User: What surface does this 65-residue minibinder cover on its target, a helix-turn-helix protein from Chromobacteriaceae?
The target, possibly a single domain: MEQQARKAPSPTGQVGEVLNLLRQHAKSGKPLYSLTLTGNYSIPEAASRIHELRGMGFNIISVIHSAVYFRGKERRRVAQYVLGTPEWPRPGYGKVEEAA
The starting binder: NLSPADREMLAAARRDLRLLAGAVRETGQVEALREYLDNVREAVSERQFRGIYQVYLEVAAEFAQ

A model of the two together, with the target as the first chain:
Amino acid sequence: MEQQARKAPSPTGQVGEVLNLLRQHAKSGKPLYSLTLTGNYSIPEAASRIHELRGMGFNIISVIHSAVYFRGKERRRVAQYVLGTPEWPRPGYGKVEEAA
Amino acid sequence: NLSPADREMLAAARRDLRLLAGAVRETGQVEALREYLDNVREAVSERQFRGIYQVYLEVAAEFAQ
Repeated sequence: MEQQARKAPSPTGQVGEVLNLLRQHAKSGKPLYSLTLTGNYSIPEAASRIHELRGMGFNIISVIHSAVYFRGKERRRVAQYVLGTPEWPRPGYGKVEEAA
Repeated sequence: NLSPADREMLAAARRDLRLLAGAVRETGQVEALREYLDNVREAVSERQFRGIYQVYLEVAAEFAQ
């Protein structure tokens, strides 16, 4: 009688921390920049963590800013990450291979 | 006749769309909003999509000021 619903992965470590920050920023409405991850949360290689989350099926949209103001300085070519709807799985993730 | 799940979905979509509209205003990358809406369209019913699209229109008007 127990039903099993598909569940999003619950990654740990820095990958899990990035996922939690994506969710927090979605709720707060504050942009999550790559610089936020490196500068405020000491997560180097922010793009790699995002890539890992995408590989797990998370729906993450990237926007590249030519310049942003961060901690009193203008920073250039900065990614912003937004968790989309649905956050997991993104449309098409795990799709059955089509027969030829 | 919004279910509790639909109300939560629209609230979450409003927050997401505010983030994306702000990003688009600053960058011109309108494709981010299109990508978001395309993903939603594929994932939800037509009725749910129309609701989210209305939220998008409201947010877009807000950011056009």

Advisor: It covers target strand residues Ile61, Val63, His65 and Val82, a loop running from Gly84 to Pro91, and a helix end near Lys27, mainly using its first two helices. All structures and binding outcomes here are computed, and none is measured.

User: With that binder as the baseline, is L20K/Y36R tolerated without loss of affinity?

Advisor: No, predicted affinity falls sharply. Binder Leu20 lies against target Ile61 and Val82, while Tyr36 meets Ile61, Gly84 and Thr85, hydrogen-bonding to the last. The variant has no reliable placement. Two positive charges probably suit this greasy patch poorly, but this step cannot separate them.

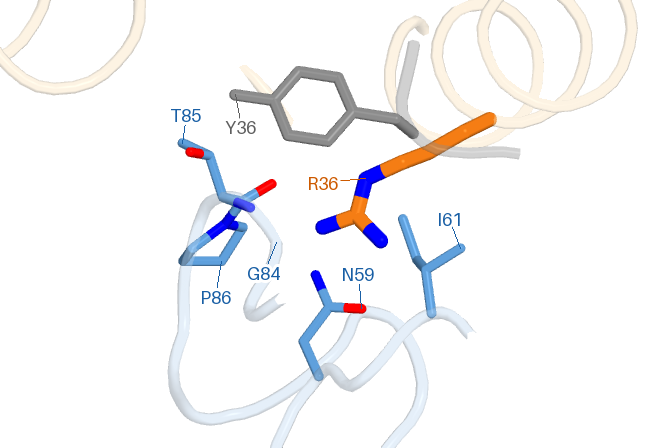
Y36R, overlaid on the earlier pose near target Ile61 and Thr85, with the old side chain gray, the new one orange and target residues blue. These views use one predicted model apiece and draw its polar contacts as dashes; the text counts only contacts that most of the models share.

User: What's the binding outcome of Q29H/E42L?

Advisor: A predicted reduction. Binder Gln29, in a loop, touches target Val63 and hydrogen-bonds to the Ile64 backbone, while Glu42 in helix 2 rests on target Pro91. The model cannot dock the variant with confidence, and either swap could be responsible.

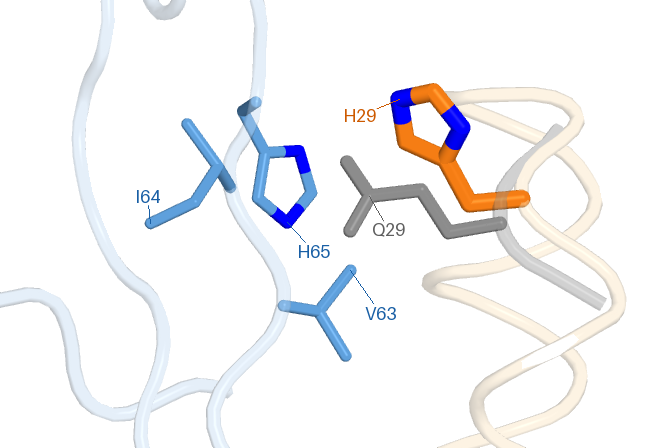
Q29H beside target Val63, Ile64 and His65.

User: If A43S were made, would binding suffer?

Advisor: No, predicted binding improves, and this becomes the baseline. Serine in helix 2 keeps alanine's contact with target Pro86. Elsewhere, binder Leu19 gains target Ala26, and binder Asp16 loses its hydrogen bond to target Thr85. These shifts don't clearly explain the gain.

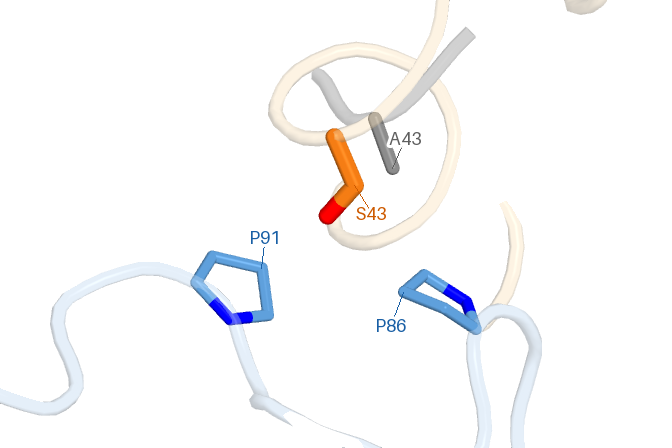
A43S near target Pro86 and Pro91.

User: Does A32L weaken or strengthen the grip?

Advisor: It greatly weakens the predicted grip, leaving no dependable pose. Binder Ala32 in helix 2 only grazes target Ile61 and Val63. Leucine matches their chemistry, but there may be no room for it.

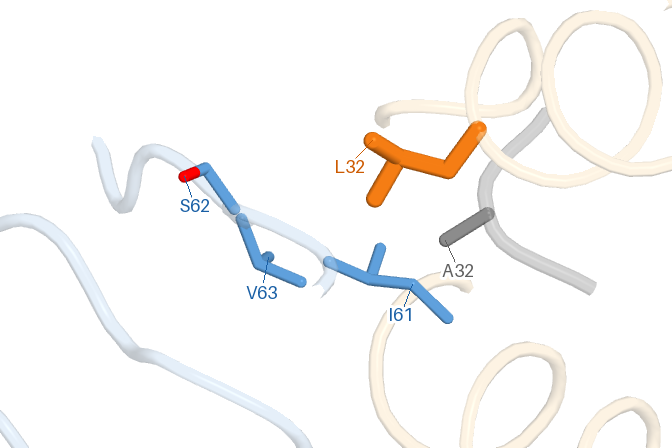
A32L facing target Ile61, Ser62 and Val63.

User: Does D16N/G22S make the binder stickier?

Advisor: Yes, much stickier in the model, and both swaps join the baseline. In helix 1, binder Asp16 only skims the target, whereas Asn16 settles against target Val82 and Leu83. Removing the charge may ease that approach. Binder position 22 makes no lasting contact either way, though this pair alone cannot assign credit.

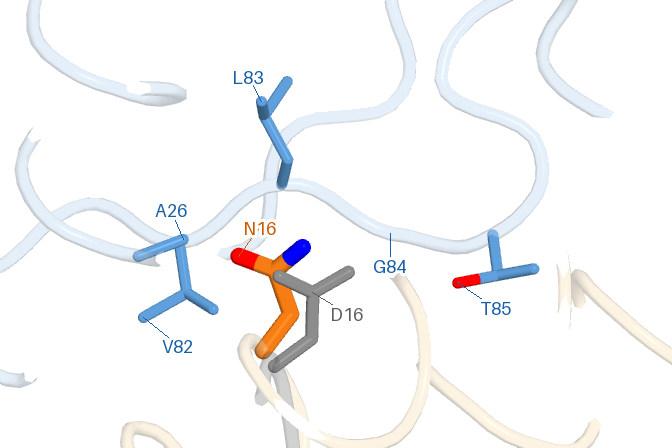
D16N near target Val82, Leu83 and Thr85.

User: With R15Q, would the complex be more or less stable?

Advisor: About equally stable, by prediction, so Arg15 stays. Arginine and glutamine in helix 1 both contact target Ala26 and Lys27, suggesting the positive charge is dispensable.

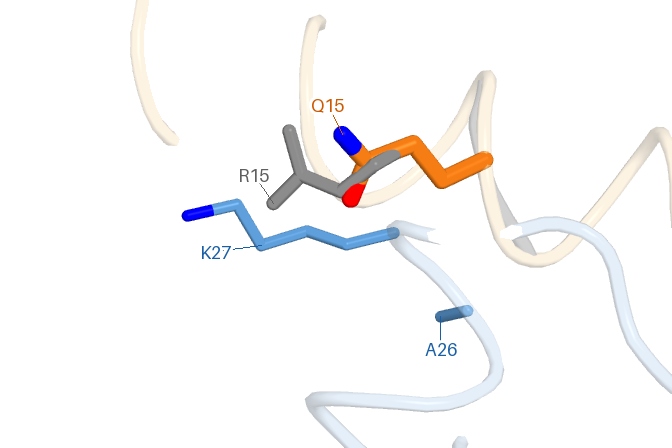
R15Q beside target Ala26 and Lys27.

User: Is L19I tolerated without loss of affinity?

Advisor: No, computed affinity drops. Binder Leu19 reaches target Ala26, Gly29, Lys30 and Val82. Isoleucine keeps only Gly29 and Val82, although binder Asn16 gains a hydrogen bond to the target's Leu83 backbone. Branching nearer the backbone probably fits this spot less well.

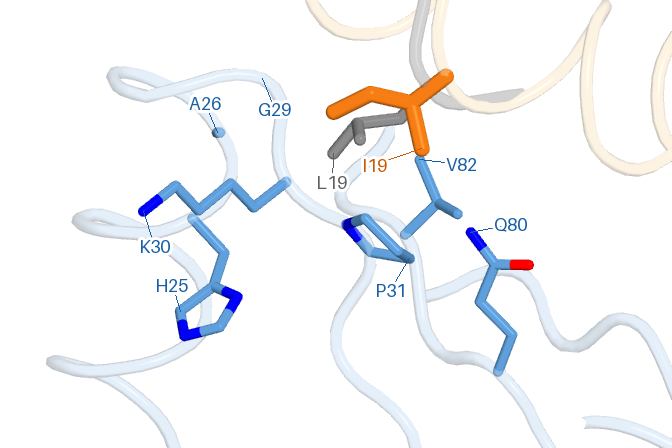
L19I among target Ala26, Gly29, Lys30 and Val82.

User: What's the binding outcome of A23H/Y36F?

Advisor: A large predicted reduction, with no trustworthy docking. Binder Ala23 sits against target Val63, where histidine may be too bulky. Phenylalanine lacks the hydroxyl of binder Tyr36, the likely source of its hydrogen bond to target Thr85. Either or both could matter.

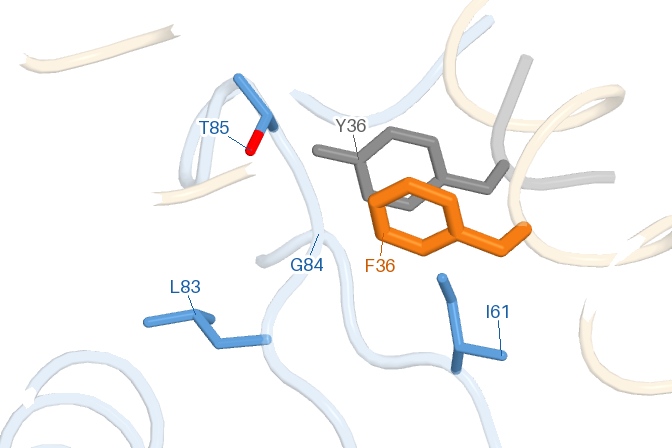
Y36F near target Ile61, Gly84 and Thr85.

User: If E58D were made, would binding suffer?

Advisor: No, it is expected to hold steady, and the baseline keeps Glu58. This helix 3 position has no sustained target contact with either acid.

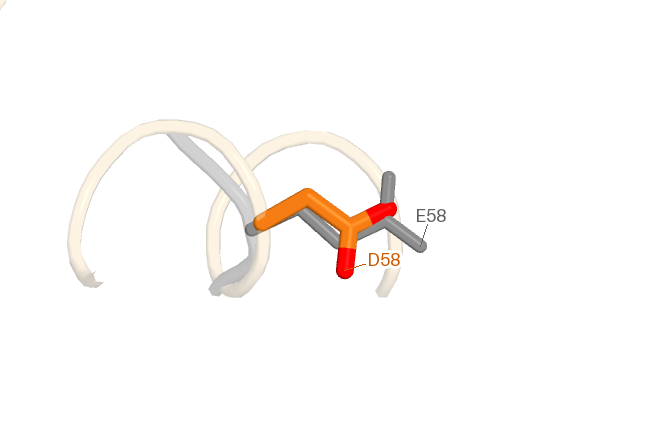
E58D, with no target residue close enough to draw.

User: Does L20P weaken or strengthen the grip?

Advisor: It weakens the modelled grip severely, and the placement becomes uncertain. Proline probably cannot replace leucine's reach to target Ile61 and Val82. Lacking a backbone amide hydrogen, it may also distort helix 1.

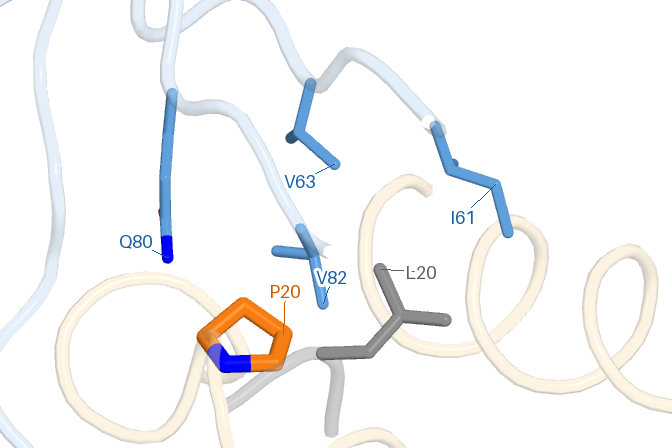
L20P, overlaid on the earlier pose near target Ile61 and Val82.

User: Does T27E make the binder stickier?

Advisor: No, far less sticky in the prediction, which finds no convincing pose. Binder Thr27, at the end of helix 1, nestles against target Val63 and His65. Glutamate may be too long or too charged for that spot.

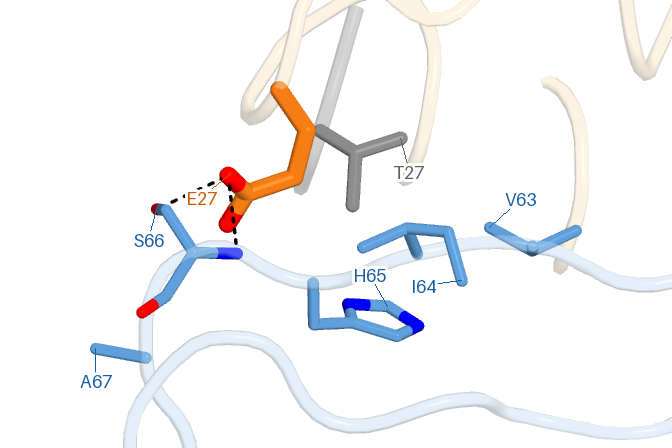
T27E beside target Val63, Ile64 and His65.

User: With N16L, would the complex be more or less stable?

Advisor: Less stable, as computed. Leucine trades asparagine's contacts with target Val82 and Leu83 for Ala26. Binder Leu19 gains target Pro31, but binder Met9 and Ala13 lose target Thr85, and Arg15 loses Ala26. Helix 1 seems to sit differently.

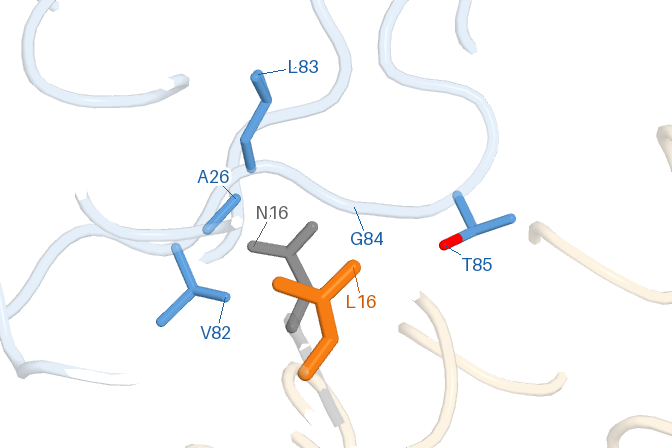
N16L near target Ala26, Val82 and Leu83.

User: Is N16D tolerated without loss of affinity?

Advisor: No, predicted affinity drops steeply. Aspartate again only brushes target Val82, Leu83 and their neighbors, and binder Ala13 loses target Thr85. Since binder Ser22 is still present, this reversal credits Asn16 for the earlier gain. The two side chains are similar in size, which points to charge as the problem.

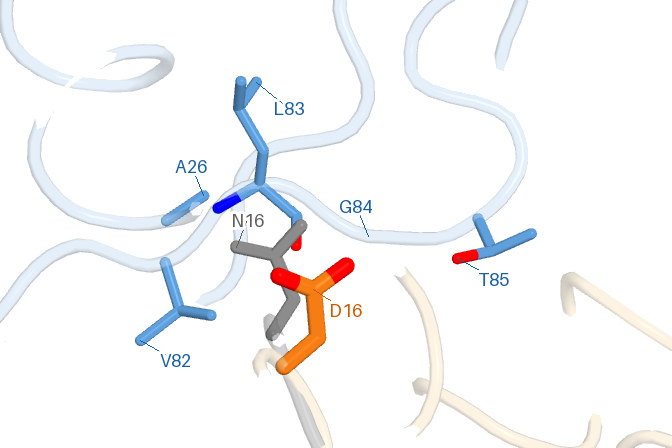
N16D near target Val82, Leu83 and Thr85.

User: What's the binding outcome of L20I/I52L?

Advisor: A large reduction in the model, with no settled binding position. Binder Leu20 contacts target Ile61 and Val82, while Ile52 in helix 3 lies just within reach of target Thr85. Both swaps preserve size and greasiness, so shape probably matters, at the interface or within the binder's fold. Neither is isolated.

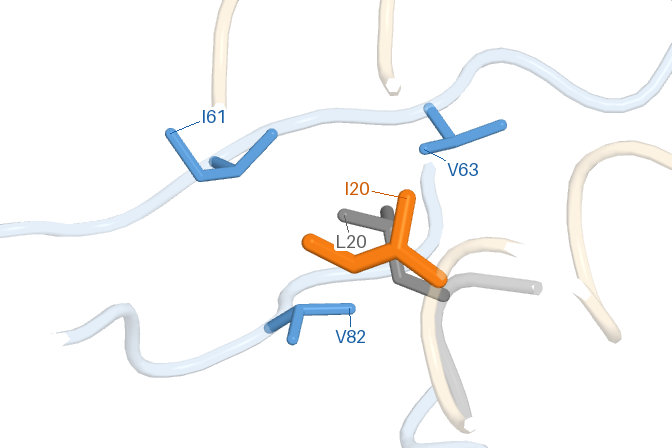
L20I facing target Ile61, Val63 and Val82.

User: If N16M were made, would binding suffer?

Advisor: Yes, predicted binding suffers badly. Methionine keeps target Val82 but exchanges Leu83 for Ala26. Binder Arg15 and Leu19 lose their packing against Ala26, and Ala13 leaves target Thr85. A new hydrogen bond from Arg15 to the Ala26 backbone and a Leu19 contact with target Pro31 apparently don't compensate.

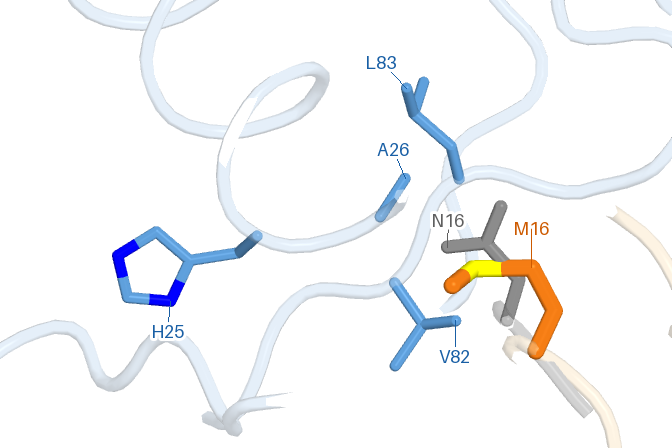
N16M near target Ala26, Val82 and Leu83.

User: Does L20K alone weaken or strengthen the grip?

Advisor: It weakens the computed grip greatly, with no credible pose. Lysine would bring a charge to where leucine meets target Ile61 and Val82, which offer it no partner. This swap could account for the first step's loss, leaving Y36R unresolved.

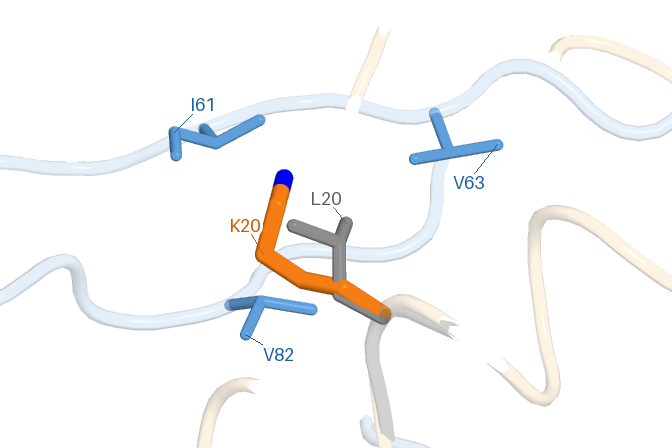
L20K, overlaid on the earlier pose near target Ile61, Val63 and Val82.

User: Does N16F make the binder stickier?

Advisor: No, it is predicted to be less sticky. The ring keeps target Val82 and Leu83 and adds Ile61 and Gly84. Binder Tyr36 gains a hydrogen bond to the target's Thr85 backbone, and Ser43 reaches target Pro91. However, binder Met9 loses Thr85, and Arg15 and Leu19 lose target Ala26. As with leucine and methionine, a larger, greasier side chain seems to unsettle its neighbors.

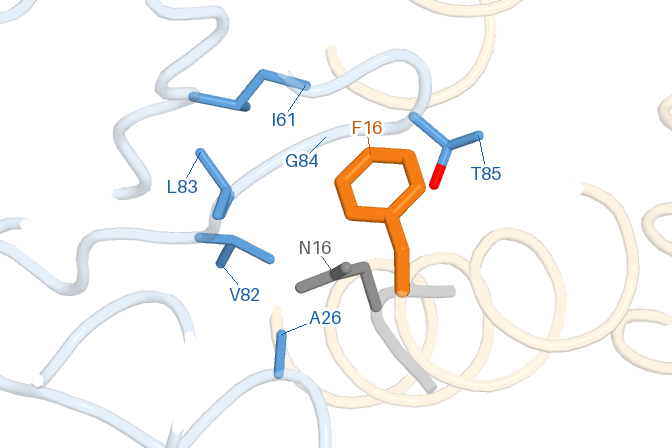
N16F among target Ile61, Val82, Leu83 and Gly84.

User: With A21F, would the complex be more or less stable?

Advisor: More stable in the model, so it enters the baseline. Neither alanine nor phenylalanine at this helix 1 position stays in touch with the target, so contacts don't explain the gain. An effect on the binder's own packing is possible.

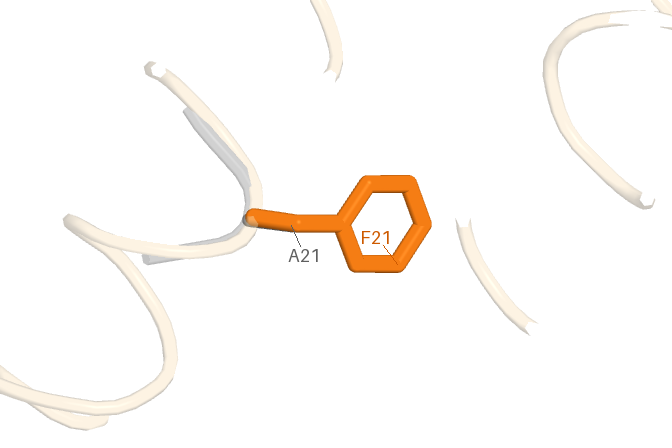
A21F, with no target residue close enough to draw.

User: Is Q29E/V44F tolerated without loss of affinity?

Advisor: Yes, predicted affinity is essentially unchanged, and the baseline stands. Binder Glu29 keeps target Val63 but loses glutamine's contact and hydrogen bond with Ile64. In another binder loop, Phe44 keeps valine's contact with target Pro86 and adds Thr85. The swaps may offset each other, or both may matter little.

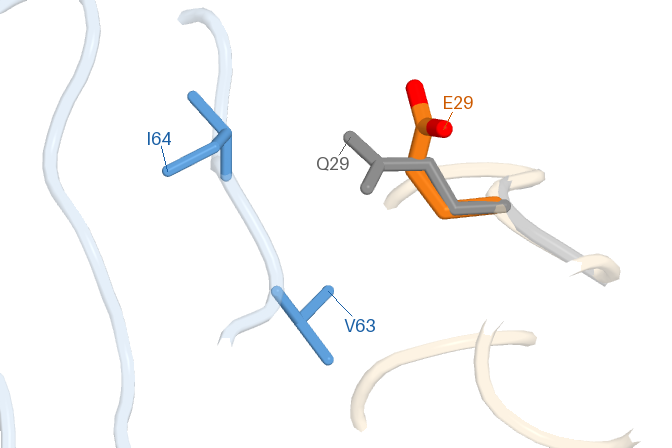
Q29E beside target Val63 and Ile64.

User: Which design comes out best overall?

Advisor: The one carrying D16N/A21F/G22S/A43S, with a confidently modelled interface and far better predicted binding than the start.
Its sequence is: NLSPADREMLAAARRNLRLLFSAVRETGQVEALREYLDNVRESVSERQFRGIYQVYLEVAAEFAQ

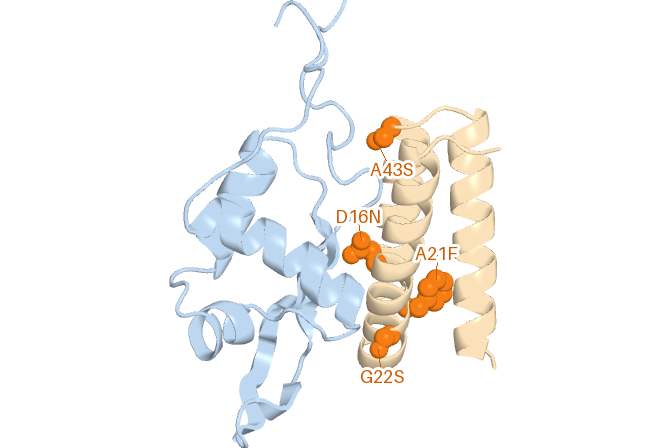
The final complex, with the target pale blue, the binder pale orange and side chains that differ from the start as orange spheres.

User: What does this target want from a binder?

Advisor: The predictions favor a close, uncharged fit over target Ile61, Val63 and Val82. On the binder, that means leucine at 19 and 20, threonine at 27, a small residue at 32, and compact, neutral asparagine at 16 against target Val82 and Leu83. Binder Ala23 and Tyr36, with its hydrogen bond to target Thr85, look worth keeping, though neither is changed alone. Ser43 and Phe21 are favored for unclear reasons, while binder positions 15 and 58 accept conservative swaps.

The predictions disfavor aspartate or bulky greasy residues at binder position 16, isoleucine at 19, lysine or proline at 20, glutamate at 27 and leucine at 32. Even on this largely nonpolar surface, the right shape appears to count for more than added hydrophobic bulk.